Mutational analysis of an antibody Fv designed against a protein-tyrosine-phosphatase

The target was a protein-tyrosine-phosphatase from Bacteroidota.

Target sequence: MKESKIRLLFVCTINRMRSATAHTIFEEDNRFDVKSAGTSAHANNVLNDEMLKWADTIVVMEKSHRNFIQKNYREIYNSKKIICLYIKDEYDYMQPELIAILKERMDDILMKGLLS

Starting Fv, with heavy (H:) and light (L:) chains each numbered sequentially: VH: QVQLQQSDAELVKPGASVKISCKASGYTFTTNNLHWVKQKPEQGLEWIGYINLNSGYSKYNEKFKGKATLTADKSSSTAYMQLNSLTSEDSAVYFCKMTDGDYWGQGTTLTVSS VL: DIVMTQSQKFMSTSLGNRVSVTCKASQNVGKYVAWFQQKPGQSPKTLIYSASKRESGVPDRFTGSGSGTDFTLTINNVQSEDLAEYFCQQYAFLTVTFGGGTKLEIK

Predicted complex (target, then binder):
């Protein structure tokens, strides 16, 4: 692999369903280095400033996750690309419908050149 | 099966410091976030913060910043909570708990008395 | 801070009855609520997480419900071993907060 990968950070609340599924399916893609986290103190990986600074693009699942970053990490919010996929917390880990929505919305973002 | 074993009860004087331990055993080490909770009679449960046993990253309830310091020894899978500048308000039972499941330590009673 | 309010501090019931313990959040916490049982002299036990999911080993007579701001723990067919204090907890954000507790007495 000659080119540096885009560093993606997927964020949801608990980091068990949506952001964990996104992590699993996109870490196999050679274009990306992937991390995932949650905004809750109970998340598998609890979101912190080191993860946010590491990311080239932060991909959140709901507006509330973007608002959380704005409230708690103002400098990151003002300087980093944050994209919301608008995927509700109603899917299980690796559920086929969740995988499909994640792929569709990420493909649309890539076609628009929004990941850089 | 996960087990959390806390250090013994402490009787200390105001102004002192104490360090409470919580040893984790019997789990797969895939998730290593461990929480600390304070319980006073009649005041219920208060969340102090958490620490990741692998990385040592911690997060505190604002109320306990400066009062509590969370540390971990990865090689022994042991978390520590140090409480500084003790007052009678610090007298409580302190529990450790893994984020997931029903894994609570047995509690450590701290009595701060002159 | 998110305040979790359990308006009933004490409840009394008889064996076999159904009781409901309520918890109100000061703002929307989604489904990110847990319930704990603490028997006298013991550590708390996790009963419910994600508002309605029972922890492993918890009898099915314990059920959780609610979303957003209003949550309920229901105990069906109350048994003598259910003598305990019950706490709700929100974990939707970086800070965790507990309700004040509800003590259940069996007569």

All structures and binding outcomes described here were predicted by computation, and none was measured in an assay.

In round 1, with H:H35N + L:F93I, the binder was predicted to hold the target less firmly than the starting design. The mutations replaced rings in CDR-H1 and CDR-L3 with smaller side chains. Neither design could be placed reliably on the target, so contacts offered no explanation, and the start remained the working design.

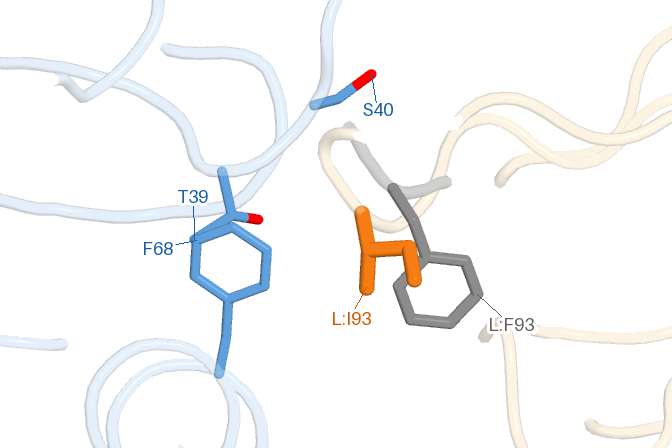
L:F93I near target Thr39, Ser40 and Phe68, with the old side chain in gray, the new one in orange and target residues in blue. Only one of the repeated predictions is pictured each time, with dashes for its possible hydrogen bonds; a bond that most other predictions lack is treated as absent in the text.

In round 2, modelled binding by the L:Y32N + L:A92Y variant trailed that of the working design. Removing an aromatic ring from CDR-L1 and adding one to CDR-L3 left the binding mode unresolved.

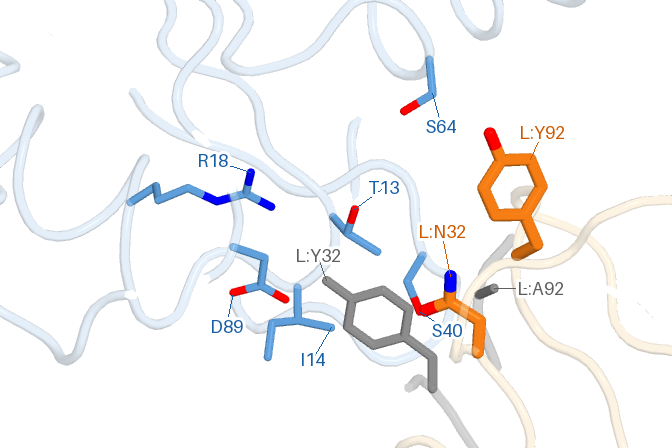
L:Y32N + L:A92Y near target Thr13, Ile14, Ser40 and Asp89.

Round 3 tested H:Y50N + L:Y91W: predicted binding deteriorated. A small amide in CDR-H2 and a larger ring in CDR-L3 again gave no dependable complex to interpret.

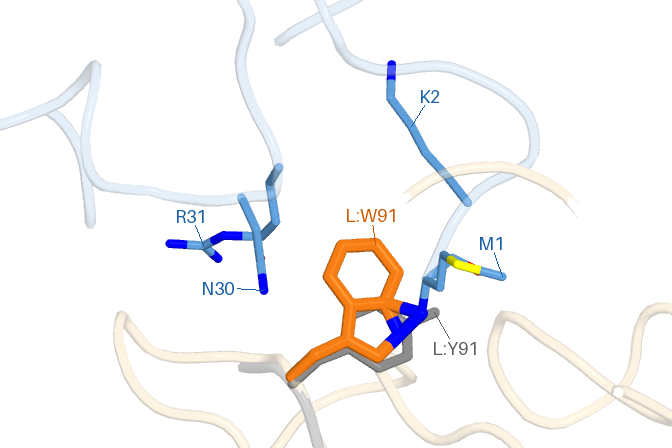
L:Y91W near target Met1, Lys2, Asn30 and Arg31, with the old binder laid onto the new pose.

In round 4, with H:T99N + L:F93L, the binder was expected to hold the target less firmly. CDR-H3 gained an amide and CDR-L3 lost a ring, but placement stayed uncertain and the starting design was retained.

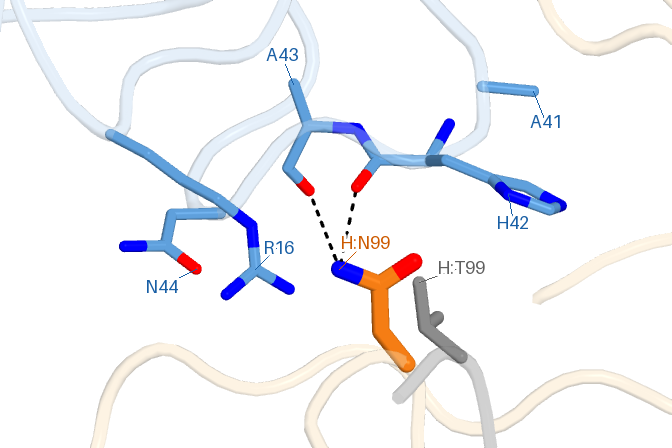
H:T99N near target Arg16, Ala41, His42 and Asn44.

In round 5, computed binding by the H:T31V + L:L94D variant far surpassed that of the working design, and a well-defined complex emerged. In CDR-L3, L:Asp94 formed a backbone-to-backbone hydrogen bond with target Thr39 and lay against target Phe68. In CDR-H1, H:Val31 only grazed target Asn44. This suggested a larger role for the aspartate, although neither mutation was tested alone. Both were carried forward.

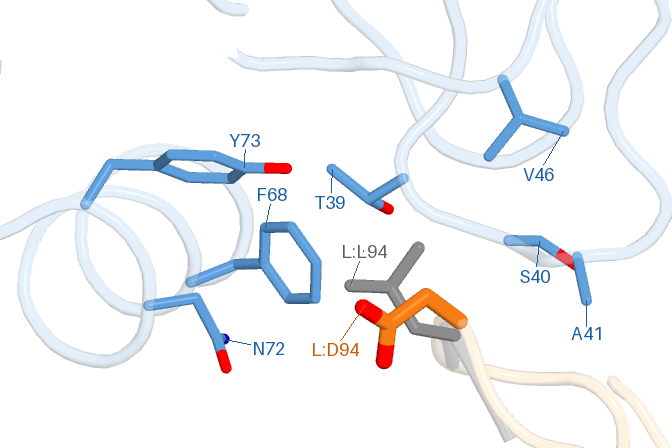
L:L94D near target Thr39, Phe68, Asn72 and Tyr73.

Round 6 tested L:F93A + L:V96K: predicted binding deteriorated sharply, and the defined pose was lost. L:Phe93 had rested on target Phe68 and bonded to the backbone of target Ala41, while L:Val96 had lightly touched target Ala41 and His42. Alanine may have offered too little packing surface, or the long, charged lysine may have fitted poorly.

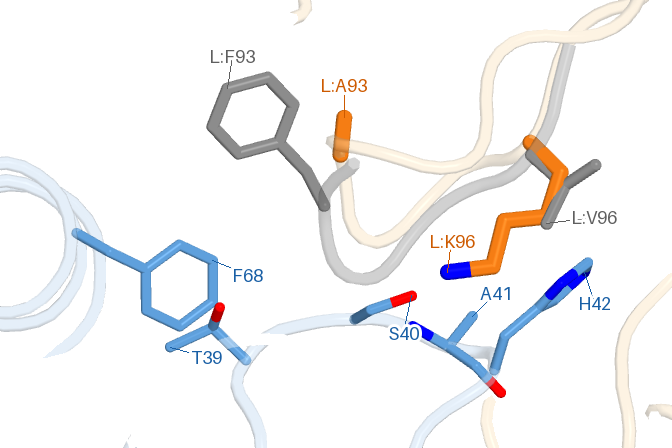
L:F93A + L:V96K laid onto the earlier pose, near target Ala41, His42 and Phe68.

In round 7, with H:Y50F + L:F93T, the binder was predicted to hold the target more firmly. H:Phe50 kept the tyrosine's packing against target Ala41 and Val46, suggesting that this nonpolar patch did not need a hydroxyl. L:Thr93 preserved both the backbone bond to target Ala41 and the contact with target Phe68. H:Tyr57 in CDR-H2 newly packed against target Val46, a possible source of the gain. This variant became the working design.

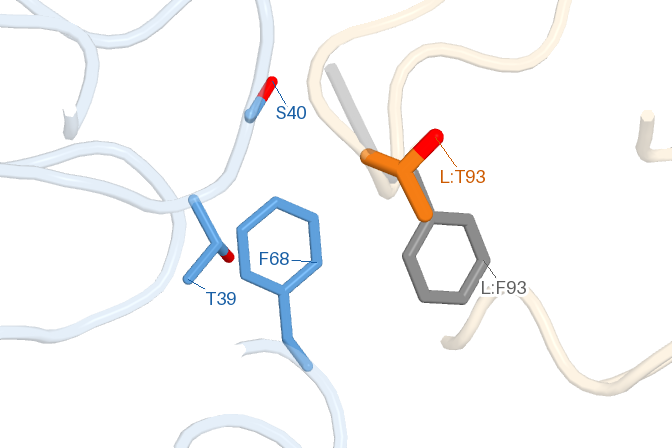
L:F93T near target Thr39, Ser40 and Phe68.

In round 8, modelled binding by the H:T99I + L:D94I variant fell far behind that of the working design. H:Ile99 still met target His42, and L:Ile94 kept the contacts with target Thr39 and Phe68. Elsewhere, H:Tyr57 left target Val46, and H:Asn33 traded its hydrogen bond to the backbone of target Ala41 for one to that of Asn44. H:His35 and H:Trp47 gained a hydrogen bond and packing, respectively, at target Ala41. Replacing polar side chains with hydrophobic ones may have shifted the fit unfavorably.

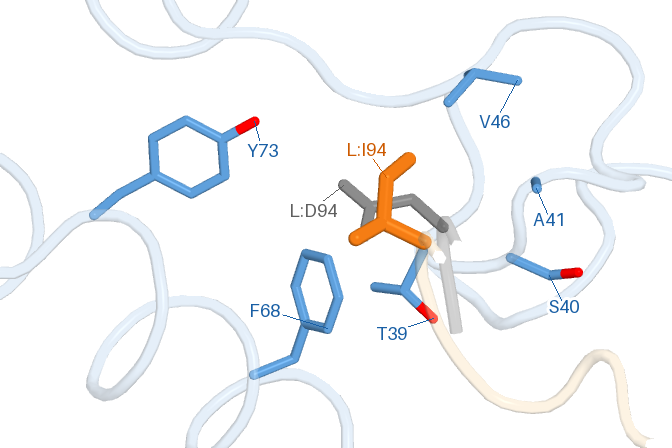
L:D94I near target Thr39, Val46, Phe68 and Tyr73.

Round 9 tested L:K31R + L:Y91S: computed binding deteriorated greatly, leaving no reliable pose. L:Lys31 in CDR-L1 had formed a salt bridge with target Asp89. L:Tyr91 had packed against target His42 and bonded through its backbone to target Ser40. Since arginine kept the charge, loss of the ring was a plausible cause, but the bulkier charged group could also have contributed.

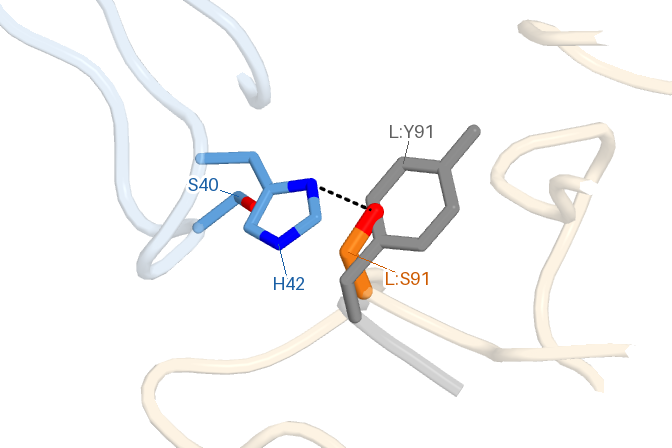
L:Y91S near target Ser40 and His42.

In round 10, with H:T99S + L:Y32K, the binder was expected to hold the target far less firmly, and its placement became uncertain. H:Thr99 had contacted target His42, while L:Tyr32 had covered target Thr13 and Ile14 and hydrogen-bonded to Asp89. Serine removed a methyl group and lysine replaced a flat ring, so both may have cost packing, despite the added positive charge near an aspartate.

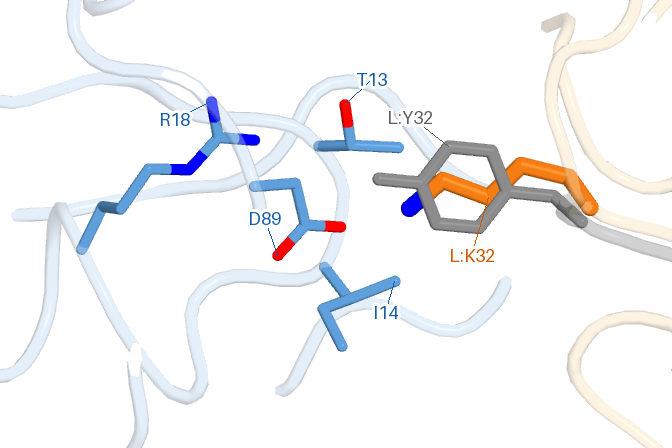
L:Y32K laid onto the earlier pose, near target Thr13, Ile14, Arg18 and Asp89.

In round 11, predicted binding by the L:Y32H + L:Y91F variant trailed that of the working design. L:Phe91 kept the contacts with target Ser40 and His42 and also reached Ile14. L:His32 still lay against target Thr13 and Ile14, but target Asp89 lost both its hydrogen bond to this position and its salt bridge with L:Lys31. The rings appeared sufficient for packing, while the shorter histidine probably could not replace the tyrosine hydroxyl.

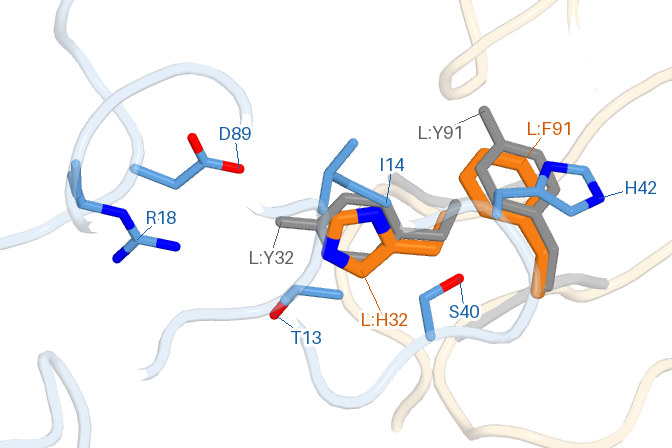
L:Y32H + L:Y91F near target Thr13, Ile14, His42 and Asp89.

Round 12 tested L:D94E + L:V96K: modelled binding deteriorated steeply. No trustworthy pose remained to show the earlier CDR-L3 contacts with target Thr39, Ala41, His42 and Phe68. Glutamate preserved the charge but lengthened the side chain. The pose had also vanished with L:V96K in round 6, which cast suspicion on the lysine without isolating its effect.

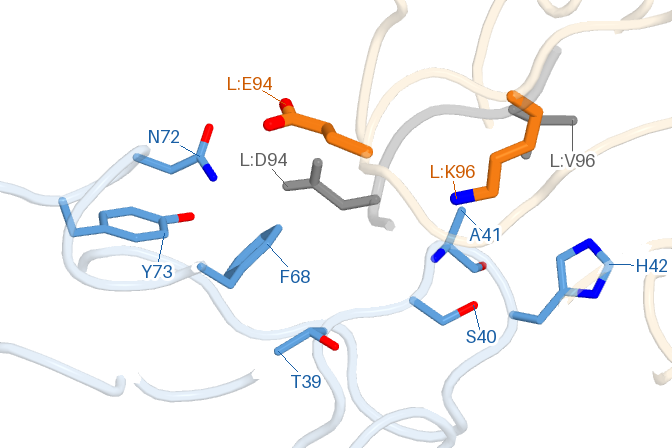
L:D94E + L:V96K laid onto the earlier pose, near target Thr39, Ala41, His42 and Phe68.

In round 13, with L:T93F + L:D94L, the binder was predicted to hold the target much less firmly. Both mutations restored starting residues. L:Phe93 kept its backbone bond to target Ala41 but no longer met target Phe68, whereas L:Leu94 met that ring but lost the backbone bond to target Thr39. As in round 8, H:Asn33 lost its bond to target Ala41 and H:Tyr57 left target Val46. This recurrence suggested that aspartate at L:94 seated the binder better than a hydrophobic residue.

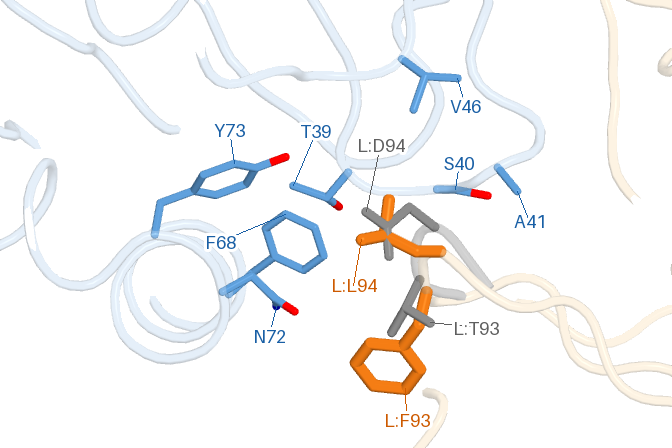
L:T93F + L:D94L near target Thr39, Ala41, Val46 and Phe68.

In round 14, computed binding by the H:Y57R + H:D100V variant fell short of that of the working design. H:Tyr57 had packed against target Val46 and Asn48, but arginine only brushed the latter. In CDR-H3, neutral valine reduced the salt bridge with target Arg16 to a marginal contact. H:Asn33, H:His35 and H:Phe50 also lost interactions with target Ala41. Lost packing and lost charge pairing could each have explained the decline.

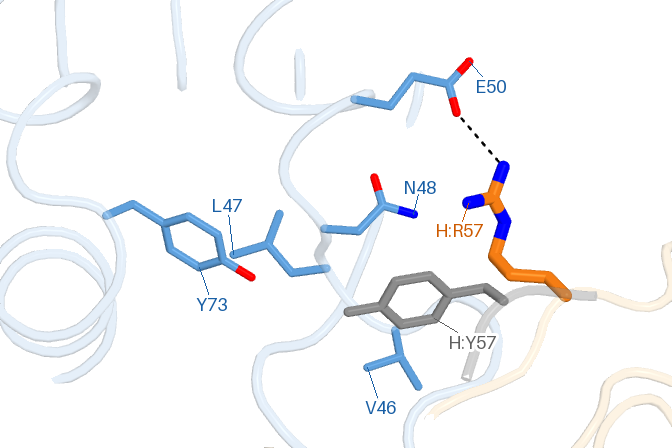
H:Y57R near target Val46, Leu47 and Asn48.

Round 15 tested L:E55Q + L:A92V: predicted binding improved over the working design from round 7. L:Ala92 had only skimmed target Thr13, Thr39 and Ser40, whereas L:Val92 hydrogen-bonded through its backbone to target Thr39, perhaps because the branched side chain steadied the loop. Neither residue at L:55 in CDR-L2 made a consistent target contact, though an indirect effect of removing the charge remained possible. Both mutations were kept.

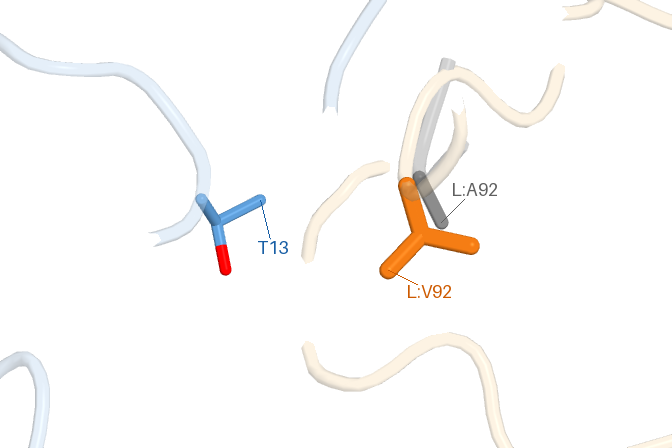
L:A92V near target Thr13.

The best design overall carried H:T31V + H:Y50F + L:E55Q + L:A92V + L:F93T + L:L94D. It had a confidently modelled interface and was predicted to bind far better than the start.

Final sequence: VH: QVQLQQSDAELVKPGASVKISCKASGYTFTVNNLHWVKQKPEQGLEWIGFINLNSGYSKYNEKFKGKATLTADKSSSTAYMQLNSLTSEDSAVYFCKMTDGDYWGQGTTLTVSS VL: DIVMTQSQKFMSTSLGNRVSVTCKASQNVGKYVAWFQQKPGQSPKTLIYSASKRQSGVPDRFTGSGSGTDFTLTINNVQSEDLAEYFCQQYVTDTVTFGGGTKLEIK

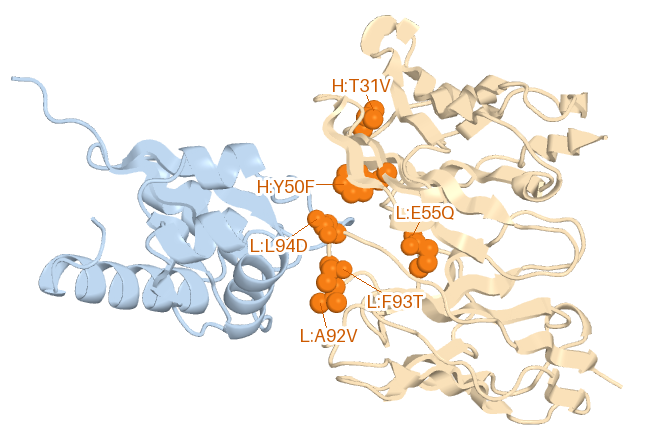
The final complex, with the target in pale blue, the binder in pale orange and side chains that differ from the start as orange spheres.

The predictions favored a CDR-L3 whose backbone, from L:91 to L:94, hydrogen-bonded to target Thr39, Ser40 and Ala41. The preferred side chains were an aromatic ring at L:91 against target His42, compact branched residues at L:92 and L:93, and aspartate at L:94 beside target Phe68. In CDR-L1, L:Lys31 supplied a positive charge for target Asp89, and L:Tyr32 bonded to the same residue while covering target Thr13 and Ile14. In the heavy chain, rings at H:35, H:50 and H:57 packed across target Ala41, Val46 and Asn48. The amide of H:Asn33 engaged the target backbone at Ala41 and Ala43, H:Thr99 met target His42, and acidic H:Asp100 paired with target Arg16.

The predictions disfavored variants with lysine at L:96, hydrophobic residues at L:94, no ring at L:32 or L:91, or broken salt bridges to target Arg16 or Asp89. Because all mutations were made in pairs, these single-position preferences remained inferences.